User: The target is the Pet c 1-like allergen from Syzygium oleosum: MAQLVKAENRSKDQLVWVVELQSSAEKVYDFYKKKCYEFPKIMPLVLLKVELVSGERNCVGSVRRWTFVDDKCGSLKDTVEAINDEEKSITWALLDGEVLKKLYKSLKVEYQFTAKDKGCTATVTLTFEKKGDGFPEPAKCGEVIKSMLLAVDAYLLTH

The starting nanobody is: QVQLQESGGGLVQAGGSLRLSCAASGTTFRILDAGWYRQAPGKEREFVATISIDDSTNYADSVKGRFTISRDNAKNTVYLQMNSLKPEDTAVYYCAVAALILTRDPYIELYWGQGTQVTVSS

Folding the sequences together gives this model.
């Protein structure tokens, strides 16, 4: 069962999730690095499409547009900010979208995949800056992130 | 290869409750995500609720606190408990299921039910 672990706040707020997966760290990392455009096929009730807007596909600096099925969510743009093949880590930084307009000045997601004897551990760090003290922490973002990881895991276990 | 059958709709007075069921059947499959959508006359189909592979849920603002999505994986059935119903909830309700089809070359496909009418009278 996947579990959420909240990190303590520092200069910017962070939340950390630890999700146990059955697929190898290599397979899940490869999906996130090279196959994120397949997410609409994996999660058709959440995502309509993911498309490259600028930059080189699967490289640092690529900008993608994520379009949600729920019209009220609209779309967002992110960029691949960092890739570390040795650590199997990847950072996505949000550039634009409904989340930034309503709740946050900034939002980054760092994925780290750590091998186990069987499967892997996904450590997900969400770094954000709220628009003000009265705005909620991104617990809902964590739910979506966890659902994406579990959907990828289920898909990979059959391939 | 998966068929969805909705049930549980009907006529109910405002303030009442209904429970919708969506039973999935077919060849070997696993439900990943599921949801409920609705369409009122003259309007576009709109999102109501989803339940993800880890049982986390999401709801439209108009139904939060009144509707509950759930599922029973052993029965391959998705539910929508609708409480405190309002005339504005009158619509055809559709079940949607993203299923992993477990053939030699597995794939994920989205399936829709035929819809069940919910009518809430004042």
């Amino acid at each position: 069962m996947a579990q959420l672990v909240k990190a303590e706040n520092r200069s910017k707020d962070q939340l950390v999730w630890v999700v146990e997966l059955q697929s190898s760290a290599e397979k899940v990392y490869d999906f996130y690095k090279k196959k994120c455009y397949e997410f609409p096929k994996i999660m058709p009730l959440v995502l309509l499409k993911v498309e490259l807007v600028s930059g080189e596909r699967n490289c640092v600096g690529s900008v993608r547009r994520w379009t949600f099925v729920d019209d009220k969510c609209g779309s967002l743009k992110d960029t691949v900010e960092a890739i570390n093949d040795e650590e199997k880590s990847i950072t996505w930084a949000l550039l634009d979208g409904e989340v930034l307009k309503k709740l946050y000045k900034s939002l980054k997601v760092e994925y780290q995949f750590t091998a186990k004897d069987k499967g892997c551990t996904a450590t997900v760090t969400l770094t954000f800056e709220k628009k003000g003290d009265g705005f909620p922490e991104p617990a809902k973002c964590g739910e979506v992130i966890k659902s994406m990881l579990l959907a990828v895991d289920a898909y990979l276990l059959t391939h | 290869q998966v068929q969805l059958q909705e049930s549980g709709g009907g006529l109910v007075q405002a303030g009442g409750s209904l429970r919708l069921s969506c039973a999935a059947s077919g060849t070997t499959f696993r439900i990943l995500d599921a949801g409920w959508y609705r369409q009122a006359p003259g309007k576009e189909r709109e999102f109501v609720a989803t339940i993800s592979i880890d049982d986390s849920t999401n709801y439209a603002d108009s139904v939060k606190g009144r509707f509950t999505i759930s599922r029973d994986n052993a029965k391959n059935t998705v539910y929508l408990q609708m409480n405190s119903l309002k005339p504005e909830d009158t619509a055809v309700y559709y079940c949607a299921v993203a299923a992993l089809i477990l053939t030699r070359d597995p794939y994920i496909e989205l399936y829709w039910g035929q819809g069940t009418q919910v009518t809430v009278s004042s």

Where do they meet?

Expert: The structures and binding outcomes here are computed predictions, not measurements. Numbering runs sequentially along each chain, with no antibody scheme. The binder's CDR2 lies against a target helix bearing Lys140, Ser147 and Leu150. CDR3 reaches target Ile42, Pro44, Leu45, Tyr155 and Thr158, while the framework meets Leu45 and Asp70.

User: Binder Ser52, in CDR2, hydrogen-bonds to target Ser147. What does Ser52Glu do?

Expert: Predicted affinity falls, and no reliable pose emerges. A charge may be hard to accommodate here.

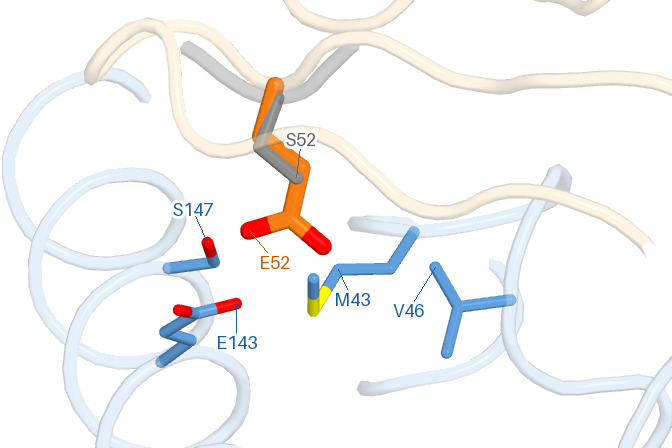
Ser52Glu overlaid on the earlier pose, with the old side chain gray, the new one orange, and target residues including Val46 and Ser147 blue. Dashes in these pictures mark polar contacts in a single prediction; the text goes by what most predictions agree on, which may be fewer bonds.

User: Binder Asp54 contacts target Ser147 and Leu150 and salt-bridges Lys146. In CDR3, Ala98 touches target Pro44, and Ile108 touches Ile42 and Tyr155. What about Asp54Tyr, Ala98Val and Ile108His?

Expert: This design scores below the start. Its placement is uncertain, and no single substitution can be blamed.

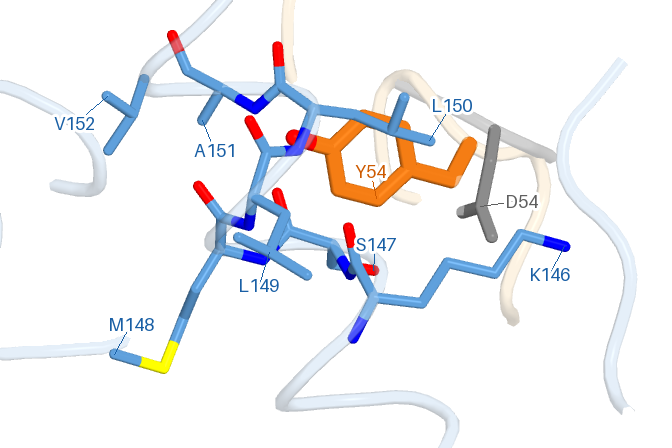
Asp54Tyr overlaid on the earlier pose, near target Lys146 and Leu150.

User: And replacing that Ser52 hydrogen bond through Ser52Met?

Expert: Predicted affinity rises sharply, making this the best design so far. Methionine rests against target Ser147, although binder Asn58 loses its hydrogen bond to target Lys140. Given glutamate's result, nonpolar character probably matters more than length alone.

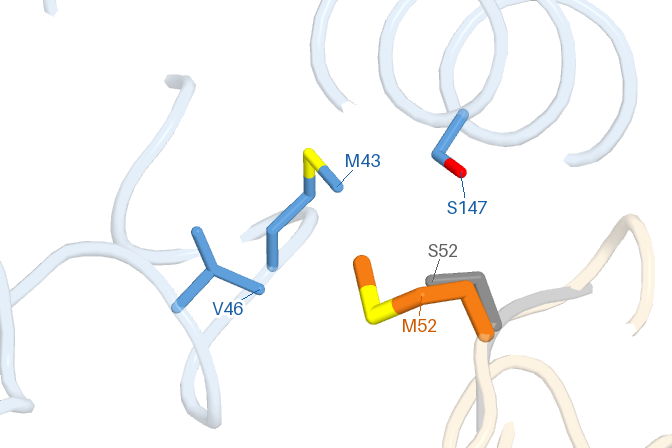
Ser52Met beside target Met43, Val46 and Ser147.

User: Keeping Met52, what about Asp54Gly and Ile108Val? The aspartate contacts target Ser147 and Leu150, the isoleucine Ile42 and Tyr155.

Expert: Predicted affinity increases, and both carry forward. Gly54 only grazes the helix, Val108 meets target Ile42 and Pro44, and binder Ile53 gains target Ala151. Smaller residues may let the loops settle better.

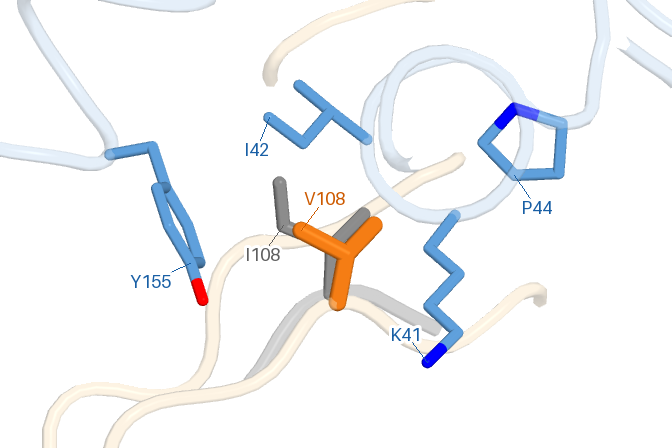
Ile108Val near target Ile42, Pro44 and Tyr155.

User: Binder Ile53 lies against target Ser147, Leu150 and Ala151. How does Ile53Leu fare?

Expert: Predicted affinity is essentially unchanged, so isoleucine stays. Leucine keeps target Leu150, and a backbone hydrogen bond to Ser147 perhaps offsets lost packing.

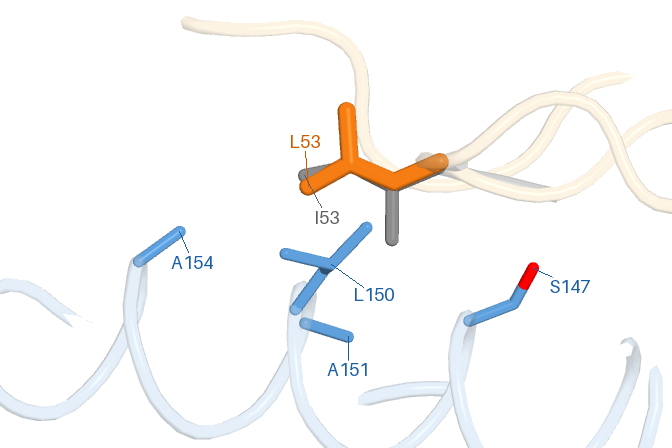
Ile53Leu beside target Ser147, Leu150 and Ala151.

User: Binder Met52 now touches target Val46, Val144 and Ser147. What if Met52Gly accompanies the reversions Gly54Asp, by the helix, and Val108Ile, by target Ile42?

Expert: Predicted affinity falls steeply, with no dependable pose. Only position 52 separates this from the first Met52 design, suggesting that methionine anchors the interface.

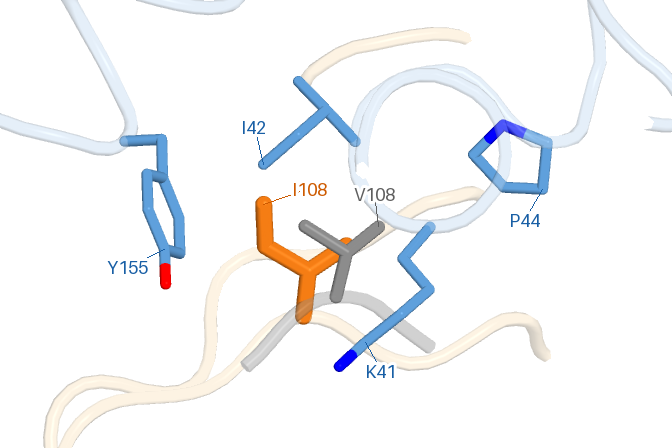
Val108Ile near target Ile42, Pro44 and Tyr155.

User: In CDR3, Leu102 touches target Thr158 and Leu110 touches Leu45. What about Leu102Thr with Leu110Trp?

Expert: The pair is predicted to destabilize the complex greatly. Threonine keeps target Thr158, while tryptophan trades Leu45 for Pro44. The ring may be too bulky, but its effect is not isolated.

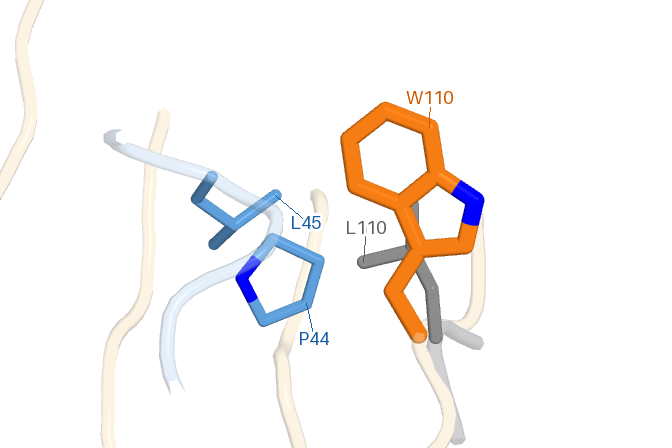
Leu110Trp beside target Pro44 and Leu45.

User: CDR1's Asp33 touches target Leu45, and the backbone of binder Thr57 hydrogen-bonds to target Lys140. What follows from Asp33Ser and Thr57Pro?

Expert: Predicted affinity decreases sharply. Serine hardly reaches Leu45, and proline, which lacks a backbone NH, loses the Lys140 bond. Either loss could matter.

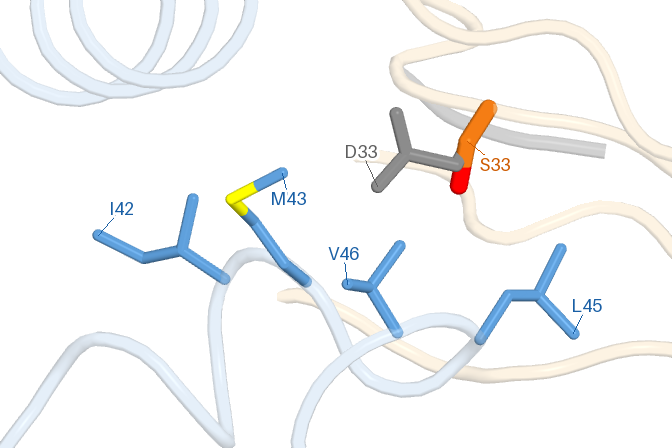
Asp33Ser near target Met43, Leu45 and Val46.

User: Binder Ile53 sits on the helix, Asn58 hydrogen-bonds to target Asp70, and Pro106 touches target Thr158. How about Ile53Trp, Asn58Asp and Pro106Lys?

Expert: That scores far below the best design so far. Tryptophan reaches target Ala154 and lysine His159, but binder Asp58 sits near the likewise negative Asp70. Repulsion is one plausible cause.

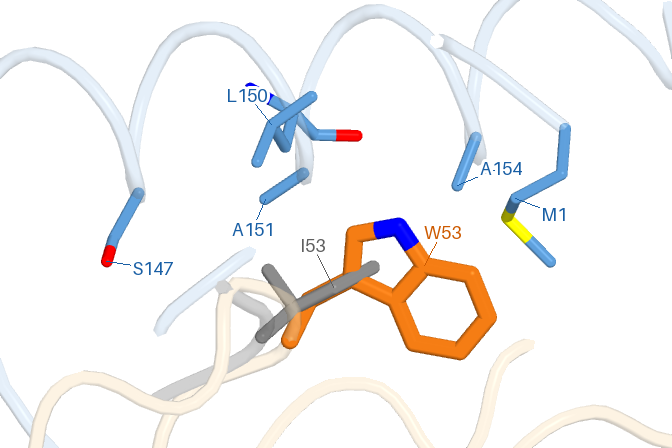
Ile53Trp beside target Leu150, Ala151 and Ala154.

User: CDR2's Ser56 hydrogen-bonds to target Lys140 and touches Glu143. What does Ser56Phe do?

Expert: It is predicted to stabilize the complex and is kept. The ring covers target Lys140, Glu143 and Val144. Burying the valine and the charged residues' carbon stems probably outweighs the lost hydrogen bonds to Lys140.

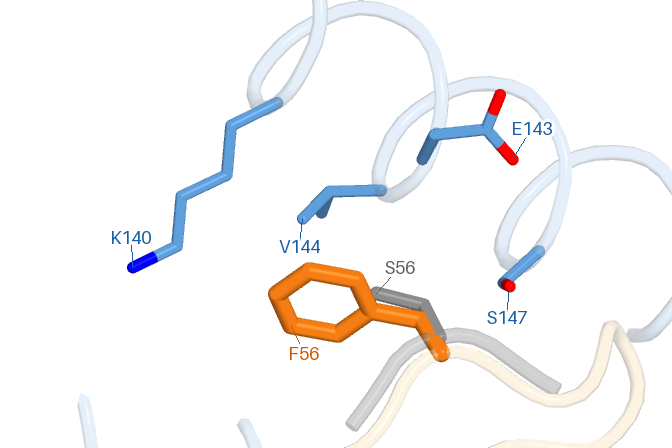
Ser56Phe near target Lys140, Glu143 and Val144.

User: CDR1's Arg30 just brushes target Ala154. And Arg30Phe?

Expert: Predicted affinity decreases. Phenylalanine makes fuller contact with Ala154, so the contacts leave the decline unexplained.

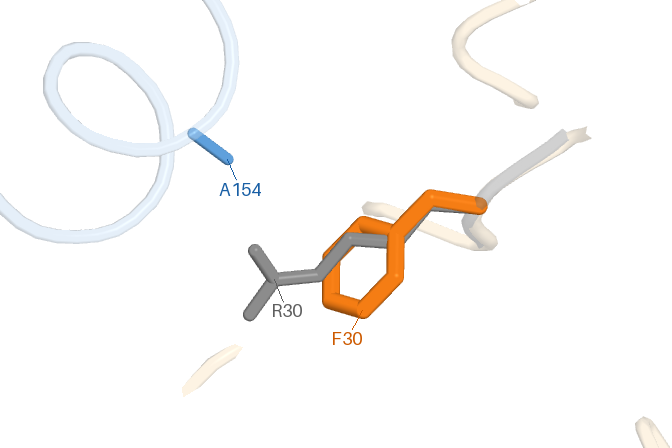
Arg30Phe beside target Ala154.

User: Binder Gly54 skims target Lys146, Ser147 and Leu150, while Pro106 contacts Thr158 and His159. What about Gly54Phe with Pro106Val?

Expert: There is a large fall in predicted affinity. Valine preserves proline's contacts, and Phe54 presses on target Lys146 and Leu150, but binder Phe56 loses target Val144. Bulk may displace CDR2, or CDR3 may need proline's rigidity.

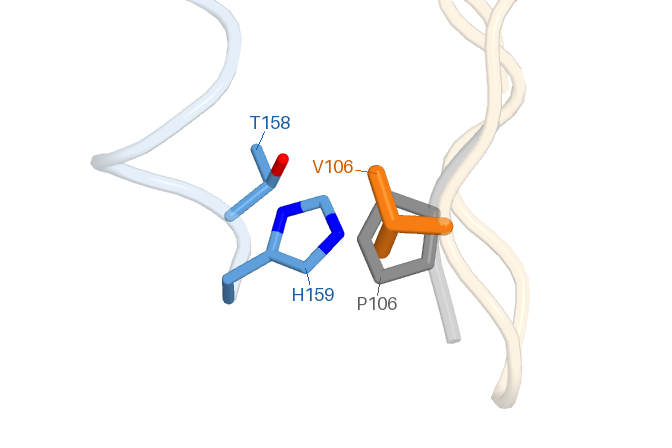
Pro106Val beside target Thr158 and His159.

User: What about Gly54Ser at that same helix contact, plus Val108Met, where valine touches target Ile42?

Expert: Predicted affinity falls substantially. Serine hydrogen-bonds to target Ser147 and methionine adds Lys41, but CDR3 loses packing against Ala154 and His159. Either larger residue might shift the binder.

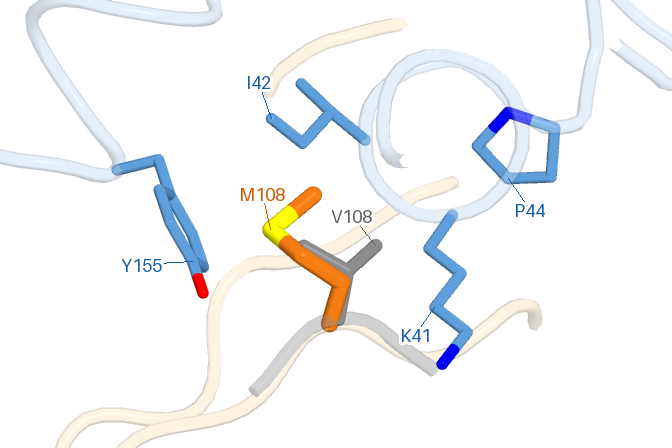
Val108Met near target Lys41, Ile42 and Pro44.

User: CDR1's Leu32 grazes target Ile42 and Ala154, and binder Phe56 covers Lys140, Glu143 and Val144. How do Leu32Ile and Phe56Trp fare?

Expert: They score below the best design so far. Isoleucine's contacts remain faint, and tryptophan loses target Lys140. The larger ring may fit less well, though either substitution could be responsible.

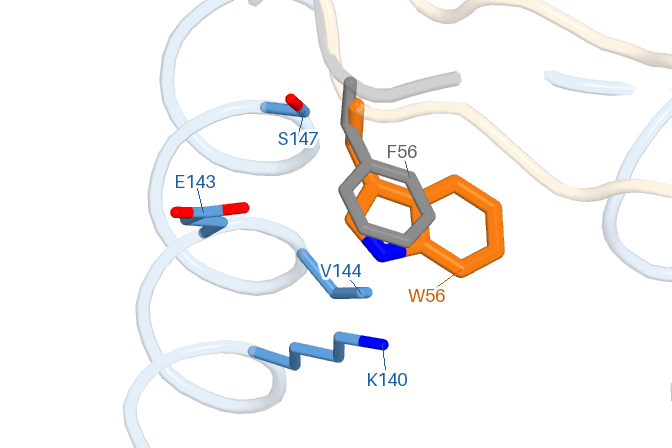
Phe56Trp near target Lys140, Glu143 and Val144.

User: Binder Asp33 now lightly contacts target Ile42, Met43, Leu45 and Val46. What about Asp33Asn?

Expert: It is predicted to destabilize the complex. Asparagine brushes only Met43 and Leu45, but such faint contacts offer no clear explanation.

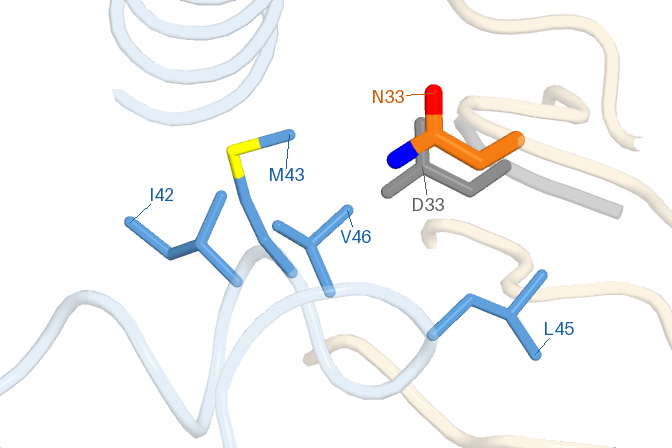
Asp33Asn near target Ile42, Met43, Leu45 and Val46.

User: And Leu32Glu, where leucine skims target Ile42 and Ala154?

Expert: Predicted affinity decreases greatly. Glutamate scarcely reaches target Ala151 and Ala154. An unpaired charge is probably costly in these nonpolar surroundings.

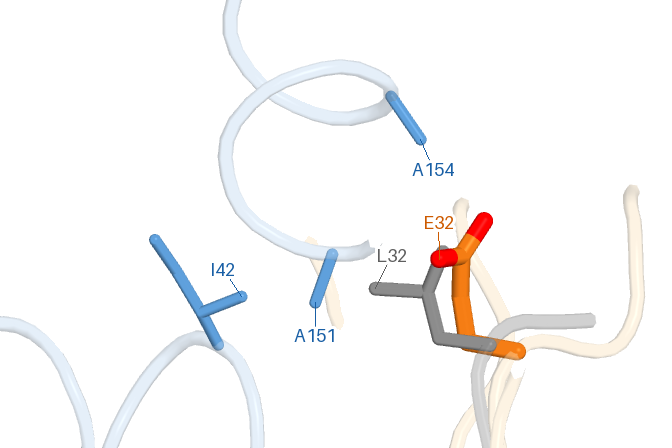
Leu32Glu near target Ile42, Ala151 and Ala154.

User: Binder Pro106 rests on target Thr158 and His159, with a backbone hydrogen bond to the latter. What does Pro106Phe do?

Expert: It scores far below the best design so far and cannot be placed reliably. Proline may shape CDR3, consistent with the decline in each design replacing it.

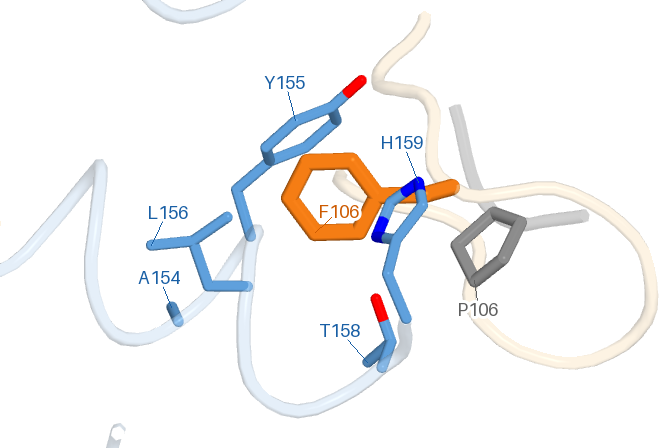
Pro106Phe overlaid on the earlier pose, near target Thr158 and His159.

User: Binder Asn58 now grazes target Asp70, Leu102 touches Thr158, and Leu110 touches Leu45. What about Asn58Arg, Leu102Asp and Leu110Ile?

Expert: Predicted affinity rises, and all three are kept. Arginine salt-bridges target Asp70 and touches Cys73, aspartate retains Thr158, and isoleucine spans Pro44 and Leu45. Charge pairing would fit the earlier Asp58 result, though neither design isolates that position.

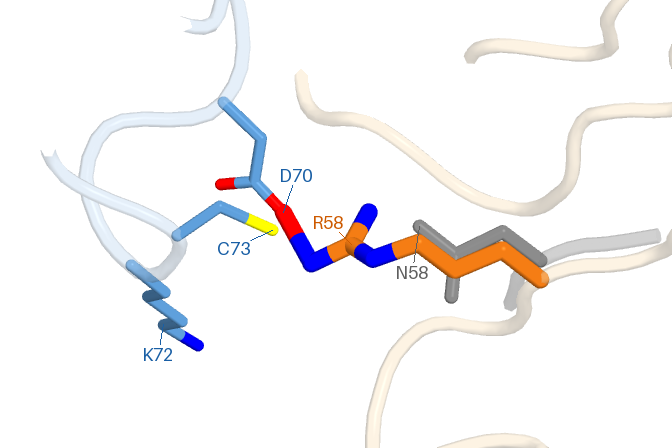
Asn58Arg near target Asp70, Lys72 and Cys73.

User: Which design is best overall?

Expert: It combines Ser52Met, Asp54Gly, Ser56Phe, Asn58Arg, Leu102Asp, Ile108Val and Leu110Ile. Its predicted affinity is far above the start's, and its interface is modelled with confidence.

Its sequence is: QVQLQESGGGLVQAGGSLRLSCAASGTTFRILDAGWYRQAPGKEREFVATIMIGDFTRYADSVKGRFTISRDNAKNTVYLQMNSLKPEDTAVYYCAVAALIDTRDPYVEIYWGQGTQVTVSS

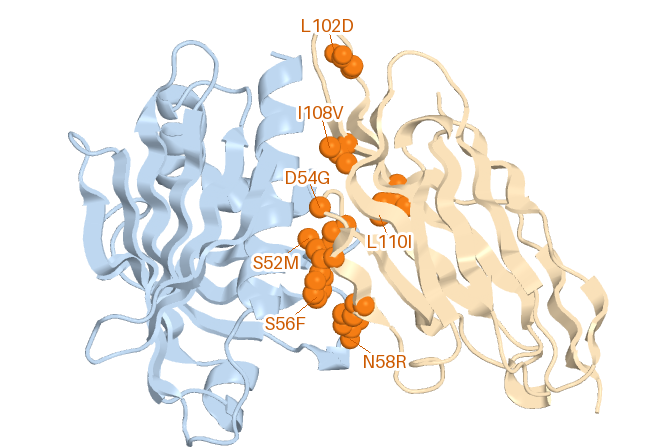
The final complex, with the target pale blue, the binder pale orange and substituted side chains as orange spheres.

User: What does this target want from a binder?

Expert: The predictions favor nonpolar CDR2 packing along the target helix. The clearest evidence is for binder Met52, against target Val46, Val144 and Ser147, and binder Phe56, over target Lys140 and Val144. Isoleucine or leucine suits position 53.

In CDR3, they favor Pro106 against target Thr158 and His159, with binder Ala98 and Leu100 adding nonpolar contacts. Combined substitutions lend less direct support to tiny Gly54, positive Arg58 facing target Asp70, and compact Val108 and Ile110 over target Ile42, Pro44 and Leu45.

They disfavor glutamate at binder positions 32 and 52, glycine at 52, probably aspartate at 58, and the replacements tried for Arg30, Asp33 and Pro106. Extra bulk that adds contacts does not reliably raise predicted affinity.